Designing a minibinder for an S4 domain protein

The target is an RNA-binding S4 domain-containing protein from Hyphomicrobiales, possibly a single domain of it. The site is a patch of beta strands and the loops around them, and the binder is a helical protein of 91 residues.

Target sequence: MAAARPEEASPDRARLDVWLWRARVVKTRALAARLAESGHVRVNGRRTTAPGRGVRTGDVLTIALESTVRVLRVADLGARRGPPSEARGLFVELGAAAPLN

Starting binder: EEEEEDEEEFVEIFKKFSKDNLKKFLENIFKQIIELVPENKKKEIIEKYEELRSILKSKSPISKEILRKIVSFIFLLAEIIAKAAEEEEEQ

The two are predicted to dock like this:
Amino acid sequence: MAAARPEEASPDRARLDVWLWRARVVKTRALAARLAESGHVRVNGRRTTAPGRGVRTGDVLTIALESTVRVLRVADLGARRGPPSEARGLFVELGAAAPLN
Amino acid sequence: EEEEEDEEEFVEIFKKFSKDNLKKFLENIFKQIIELVPENKKKEIIEKYEELRSILKSKSPISKEILRKIVSFIFLLAEIIAKAAEEEEEQ
Repeated sequence: MAAARPEEASPDRARLDVWLWRARVVKTRALAARLAESGHVRVNGRRTTAPGRGVRTGDVLTIALESTVRVLRVADLGARRGPPSEARGLFVELGAAAPLN
Repeated sequence: EEEEEDEEEFVEIFKKFSKDNLKKFLENIFKQIIELVPENKKKEIIEKYEELRSILKSKSPISKEILRKIVSFIFLLAEIIAKAAEEEEEQ
């Protein structure tokens, strides 16, 4: 009957490169950092080149990939790079990847 | 160094989309977001969306100017939605 403290393990923000990797937008942390550094990610409509830029739940990321654009609203910062089903829980896909029948 | 360079990267990718895919892309974003847009901005956002949707439904080829408008619209939406969400969290 110990009162369990809710563990506020997730920080207020996560690094952009870490979040992109947790969300499986890219396969590795290094690729995530390069994606951010090259200006291919906009946060809330504003360009960033800082892979350590903080992102928070509710932020909207617009991400230029090799042949597509993703628009993701951050739903959870996550704590690790888990399986794909966990990664899909970190964001809401607003743009292209949905089946468009 | 230039807004044009950043915007151009997105424009170049969208040039590879079909008109149908661009239309569906915008429609999906708009449908998911419109309820989150503050009332004082809804008219503006609806008007911008309808203009772009109308252009994408036409038979005309999509110019680079139109692609820039699409990109700018997406960036504007991202800003508005993030700001609305931030206000909810701070309540």

The binder's first, second and fourth helices lie across a strand surface that includes the target's Arg42, Val60, Thr62 and Val69. Every structure and every effect on binding described here is computed, and none is measured. Each design is compared with its parent, the best design up to that point. Mutations always refer to the binder.

1. K24F replaces a lysine in the second helix that has no steady contact with the target. The design ranks about the same as the parent. The new ring rests on the target's Ala98, but the binder's Phe17 loses the target's Thr68 and other contacts shift, so gains and losses may cancel.

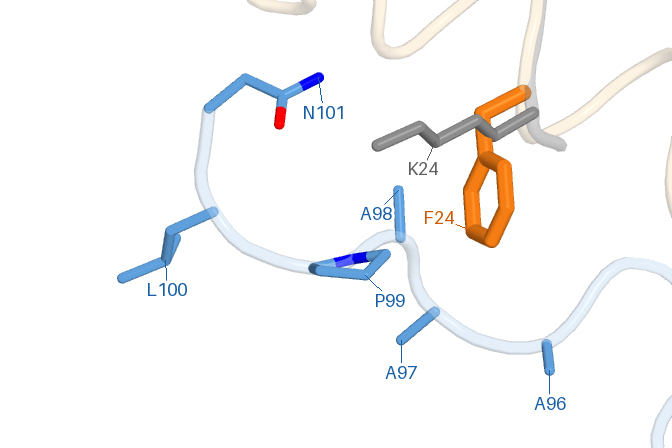
K24F near the target's Ala96 to Asn101, with the old side chain in gray, the new one in orange and the target's residues in blue. Throughout, dashed lines are the polar contacts of just the one model drawn; the description keeps to bonds found in a majority of the models.

2. F14I, I29M and A85W come together. In the parent, Phe14 touches the target's Val69, and Ala85 its Gly58. Ile29 lies against the target's Val71, Leu94 and Gly95, with a backbone hydrogen bond to Leu94. Predicted affinity holds steady. Ile14 keeps its contact, Met29 gives up Leu94, and Trp85 adds a hydrogen bond to the backbone of the target's Thr57. These positions seem to accept other hydrophobic shapes, though opposing effects could be hidden.

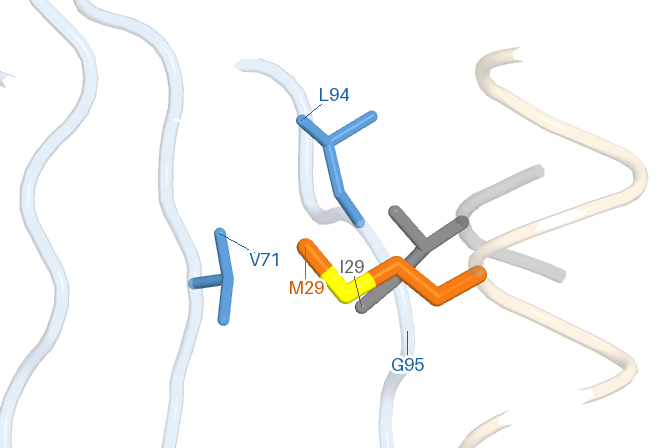
I29M beside the target's Val71, Leu94 and Gly95.

3. E9P changes a glutamate at the start of the first helix that hydrogen-bonds to the target's His40. The modelled interface improves, and this design becomes the parent. Pro9 sits against His40, and the binder's Glu8 gains a salt bridge to the target's Arg42, while a few packing contacts elsewhere disappear. Proline suits the first turn of a helix, so it may steady this end of the binder.

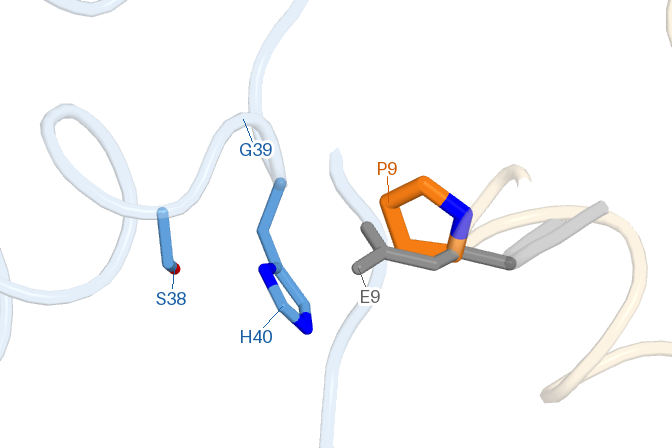
E9P next to the target's Ser38, Gly39 and His40.

4. A85R puts a long, positive side chain where alanine only grazes the target's Gly58. The ranking hardly moves. Arg85 packs against Gly58 but also comes close to the target's Arg73, where repulsion between like charges may offset the extra contact.

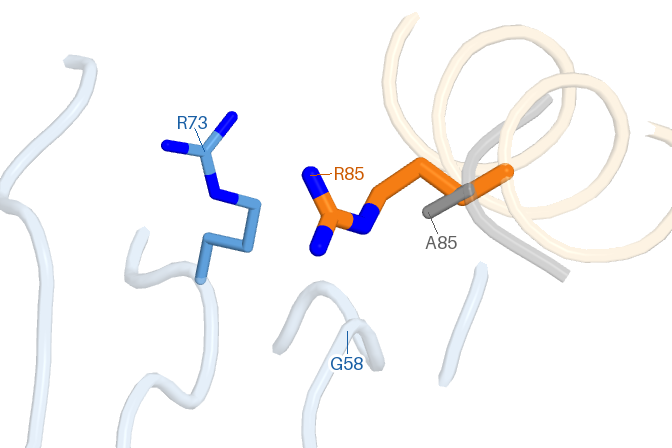
A85R with the target's Gly58 and Arg73.

5. F10Y adds a hydroxyl to a ring nestled among the target's His40, Arg42, Thr62, Ile63, Ala64 and Val69. It is expected neither to help nor to hurt. Tyr10 keeps most of the packing and hydrogen-bonds to the backbone of His40 and Thr62, while the binder's Glu8 loses its salt bridge. The new bonds may only repay the cost of taking a hydroxyl out of water.

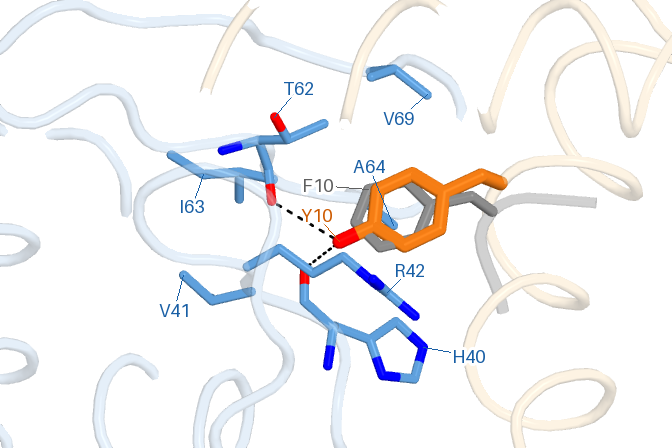
F10Y among the target's His40 to Arg42, Thr62 to Ala64, and Val69.

6. I13V trims a first-helix side chain that touches the target's Thr68 and Val69. Predicted affinity is essentially unchanged, so the parent keeps isoleucine. Valine holds both contacts and adds the target's Ser67, suggesting that the extra carbon of isoleucine is dispensable.

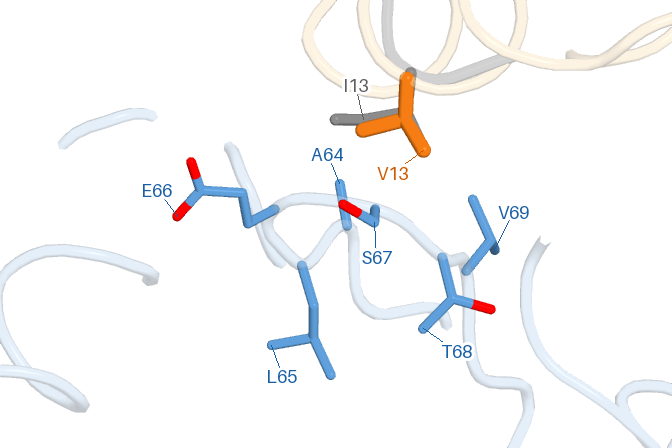
I13V against the target's Ala64 to Val69.

7. I13V is now combined with N21R and F75A. In the parent, Ile13 touches the target's Thr68 and Val69, Asn21 has no steady partner, and Phe75 covers the target's Arg42, Gly45 and Thr62. This design ranks better, and all three mutations are carried forward. Arg21 hydrogen-bonds to the target's Thr68 and the backbone of Ser67, Val13 again reaches Ser67, and Ala75 keeps only Gly45. The binder's Lys16 and Asn28 also pick up contacts, with the target's Ser67 and Gly95 respectively. Arginine's reach may secure the loop, and losing the ring may let the binder settle differently. I13V did little alone, but no design separates the other two mutations, so the credit belongs to the set.

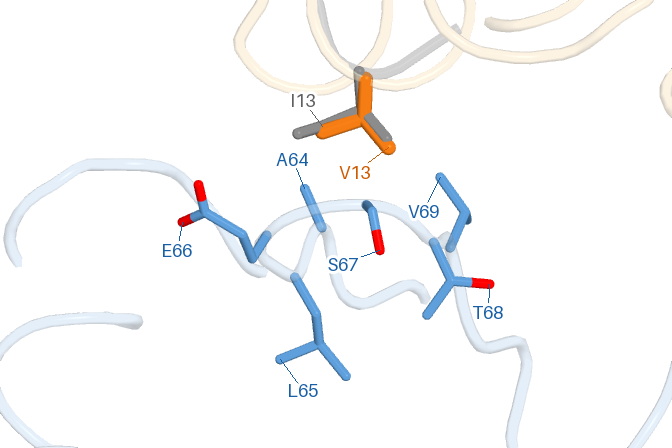
I13V, one of this design's mutations, beside the target's Ala64 to Val69.

8. F10Y returns with Q32N and K83E. Phe10 occupies its usual pocket, Gln32 touches the target's Leu94 and hydrogen-bonds to the backbone of Glu93 and Gly95, and Lys83 has no steady contact. The result is level with the parent. Tyr10 bonds to the target's backbone at His40 to Arg42 and at Thr62, the shorter Asn32 switches its bonds to the target's Leu94 and Ala96, and Glu83 stays unengaged. Either amide seems able to find backbone partners on this stretch.

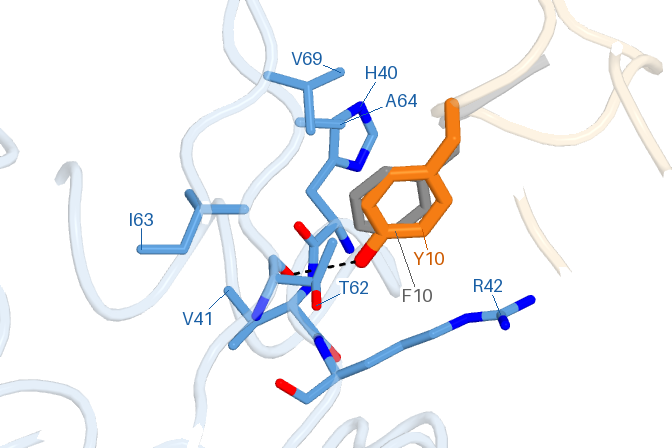
F10Y with the target's His40, Val41, Arg42, Thr62, Ile63, Ala64 and Val69.

9. V71T alters the binder's own Val71, in the fourth helix, which just brushes the target's Arg42. The modelled interface neither improves nor deteriorates. Threonine is similar in shape and makes the same faint contact, probably too marginal for its polarity to matter.

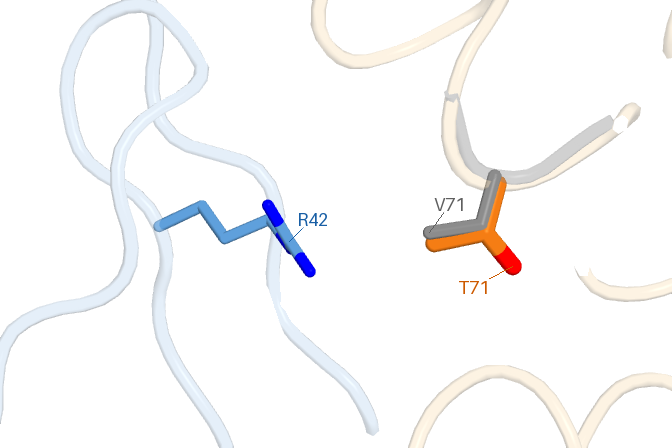
V71T near the target's Arg42.

10. F10S, L36V and E79D all shorten side chains. Phe10 is extensively packed, whereas Leu36 only skims the target's Arg73, and Glu79 its Asn44 and Gly45. The design ranks about even with the parent. Ser10 keeps only faint contact with the target's Thr62, Ala64 and Val69, Val36 has no steady partner, and Asp79 grazes Asn44. The contacts do not explain why losing the ring costs so little, and the accompanying mutations could mask an effect.

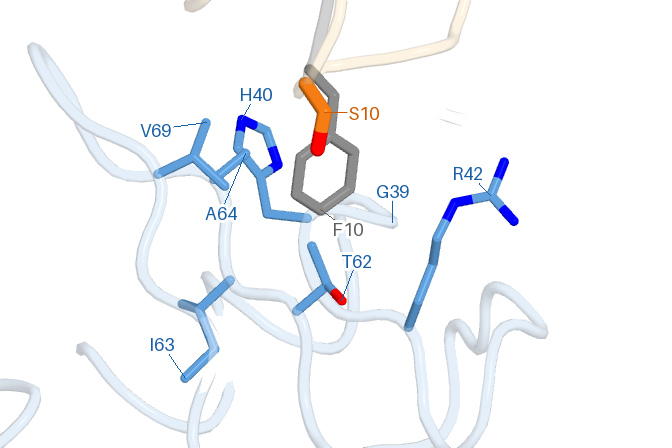
F10S amid the target's His40, Arg42, Thr62, Ile63, Ala64 and Val69.

11. E47D shortens a third-helix glutamate with no steady target contact. Predicted affinity stays where it was. Aspartate makes no contact either, as one might expect of a conservative swap away from the site.

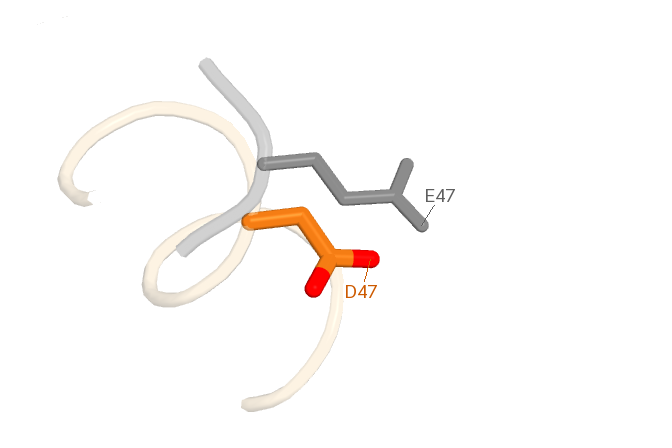
E47D, with no target residue close enough to be drawn.

12. V13L enlarges the side chain that rests on the target's Ser67, Thr68 and Val69. The design ranks alongside the parent. Leucine keeps these contacts and reaches the target's Ala64. The binder's Lys16 and Phe17 let go of this loop, while Phe17 and Phe25 find the target's Ala97. A modest rearrangement apparently makes room for leucine.

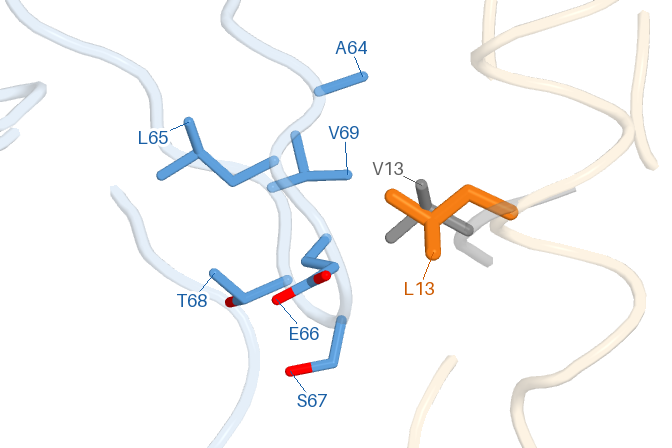
V13L facing the target's Ala64 to Val69.

13. V13Y puts an aromatic ring at the same position, where valine meets the target's Ser67 to Val69. Predicted affinity falls sharply. Tyr13 lies against the target's Ala64, Leu65 and Glu66 and hydrogen-bonds to the loop's backbone, but it loses valine's packing. The binder's Lys16 and Phe17 also leave the loop, though they did so with leucine at no evident cost. More likely, the ring is too bulky to sit against Thr68 and Val69, and its hydrogen bonds cannot make up for the poor fit.

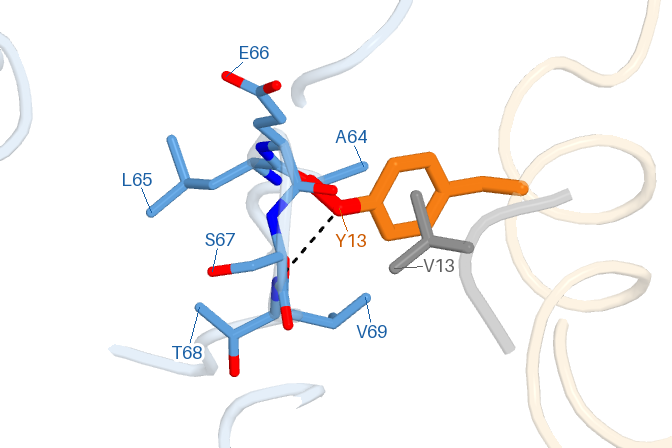
V13Y alongside the target's Ala64 to Val69.

14. F10Y is tested alone on the current parent, whose Phe10 still sits between the target's His40, Arg42, Thr62 to Ala64, and Val69. Once again the ranking shows no real change. Tyr10 forms the same backbone hydrogen bonds as in design 8, reinforcing the impression that this pocket accepts a hydroxyl without rewarding it.

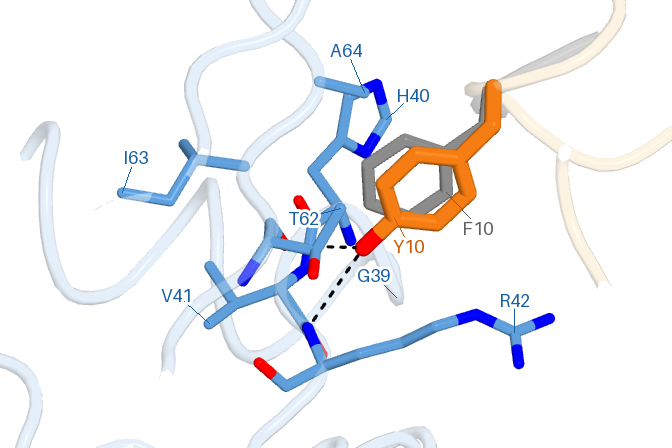
F10Y beside the target's Gly39 to Arg42 and Thr62 to Ala64.

15. P9Q replaces the proline that leans on the target's His40. Predicted affinity is comparable to the parent's. Gln9 touches the target's Gly39 and His40 and hydrogen-bonds to the backbone of Ser38. Since glutamine does as well as proline here, the gain in design 3 may owe less to rigidity than to removing glutamate's charge, although the parent has changed since then.

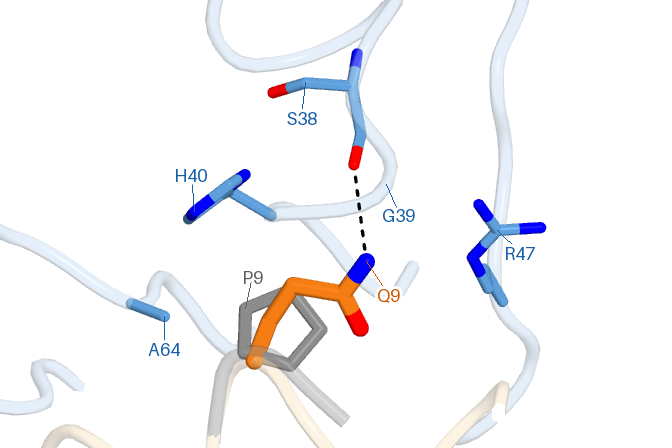
P9Q near the target's Ser38, Gly39, His40, Arg47 and Ala64.

16. V13I restores the original residue where valine contacts the target's Ser67, Thr68 and Val69. The two designs rank about equally. Isoleucine keeps those contacts and adds the target's Glu66, while the binder's Lys16 slips off Ser67. As in design 6, either branched side chain seems to fit.

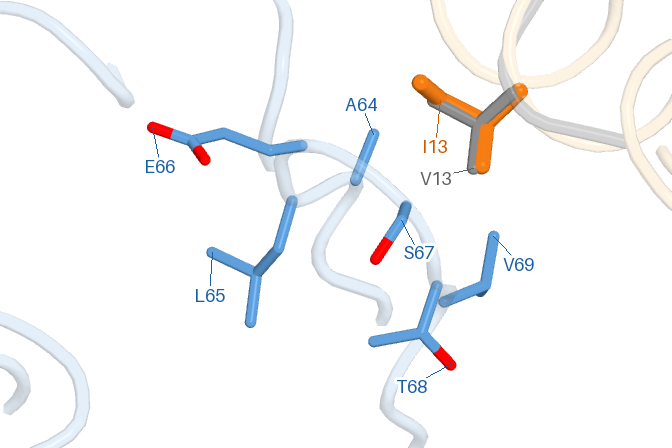
V13I next to the target's Ala64 to Val69.

The best design overall is design 7, which carries E9P, I13V, N21R and F75A. It ranks far better than the starting binder, and its interface is predicted with confidence.

Final binder: EEEEEDEEPFVEVFKKFSKDRLKKFLENIFKQIIELVPENKKKEIIEKYEELRSILKSKSPISKEILRKIVSFIALLAEIIAKAAEEEEEQ

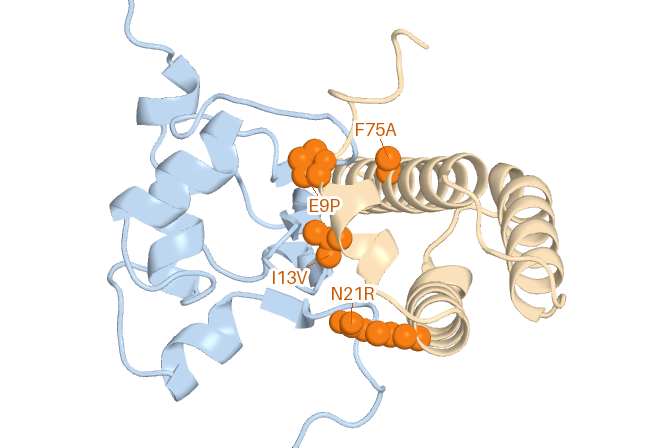
The final complex, with the target in pale blue, the binder in pale orange and the side chains that differ from the start as orange spheres.

For this target, the predictions favor hydrophobic packing around its Thr68 and Val69, supplied by binder positions 10, 13, 14, 17 and 25. Position 13 is the most clearly selective: valine, isoleucine and leucine all serve, but tyrosine should be avoided, and perhaps other bulky rings too. Position 10 takes phenylalanine or tyrosine, and even serine passes in one combination. At position 9, beside the target's His40, uncharged proline or glutamine looks preferable to glutamate.

The predictions also favor arginine at position 21, bonding to the target's Ser67 and Thr68, together with alanine at position 75, though their separate contributions are unknown. In the final model, the binder's Asn28 and Gln32 offer amides to the target's backbone from Glu93 to Ala96, with Ile29 packed alongside. The binder's Ala78, Ile81 and Ala82 provide a nonpolar face for the target's Asn44 and Val60. Extra bulk at positions 24 and 85 brings no predicted gain, and added hydrogen bonds appear to be no substitute for a side chain that fits.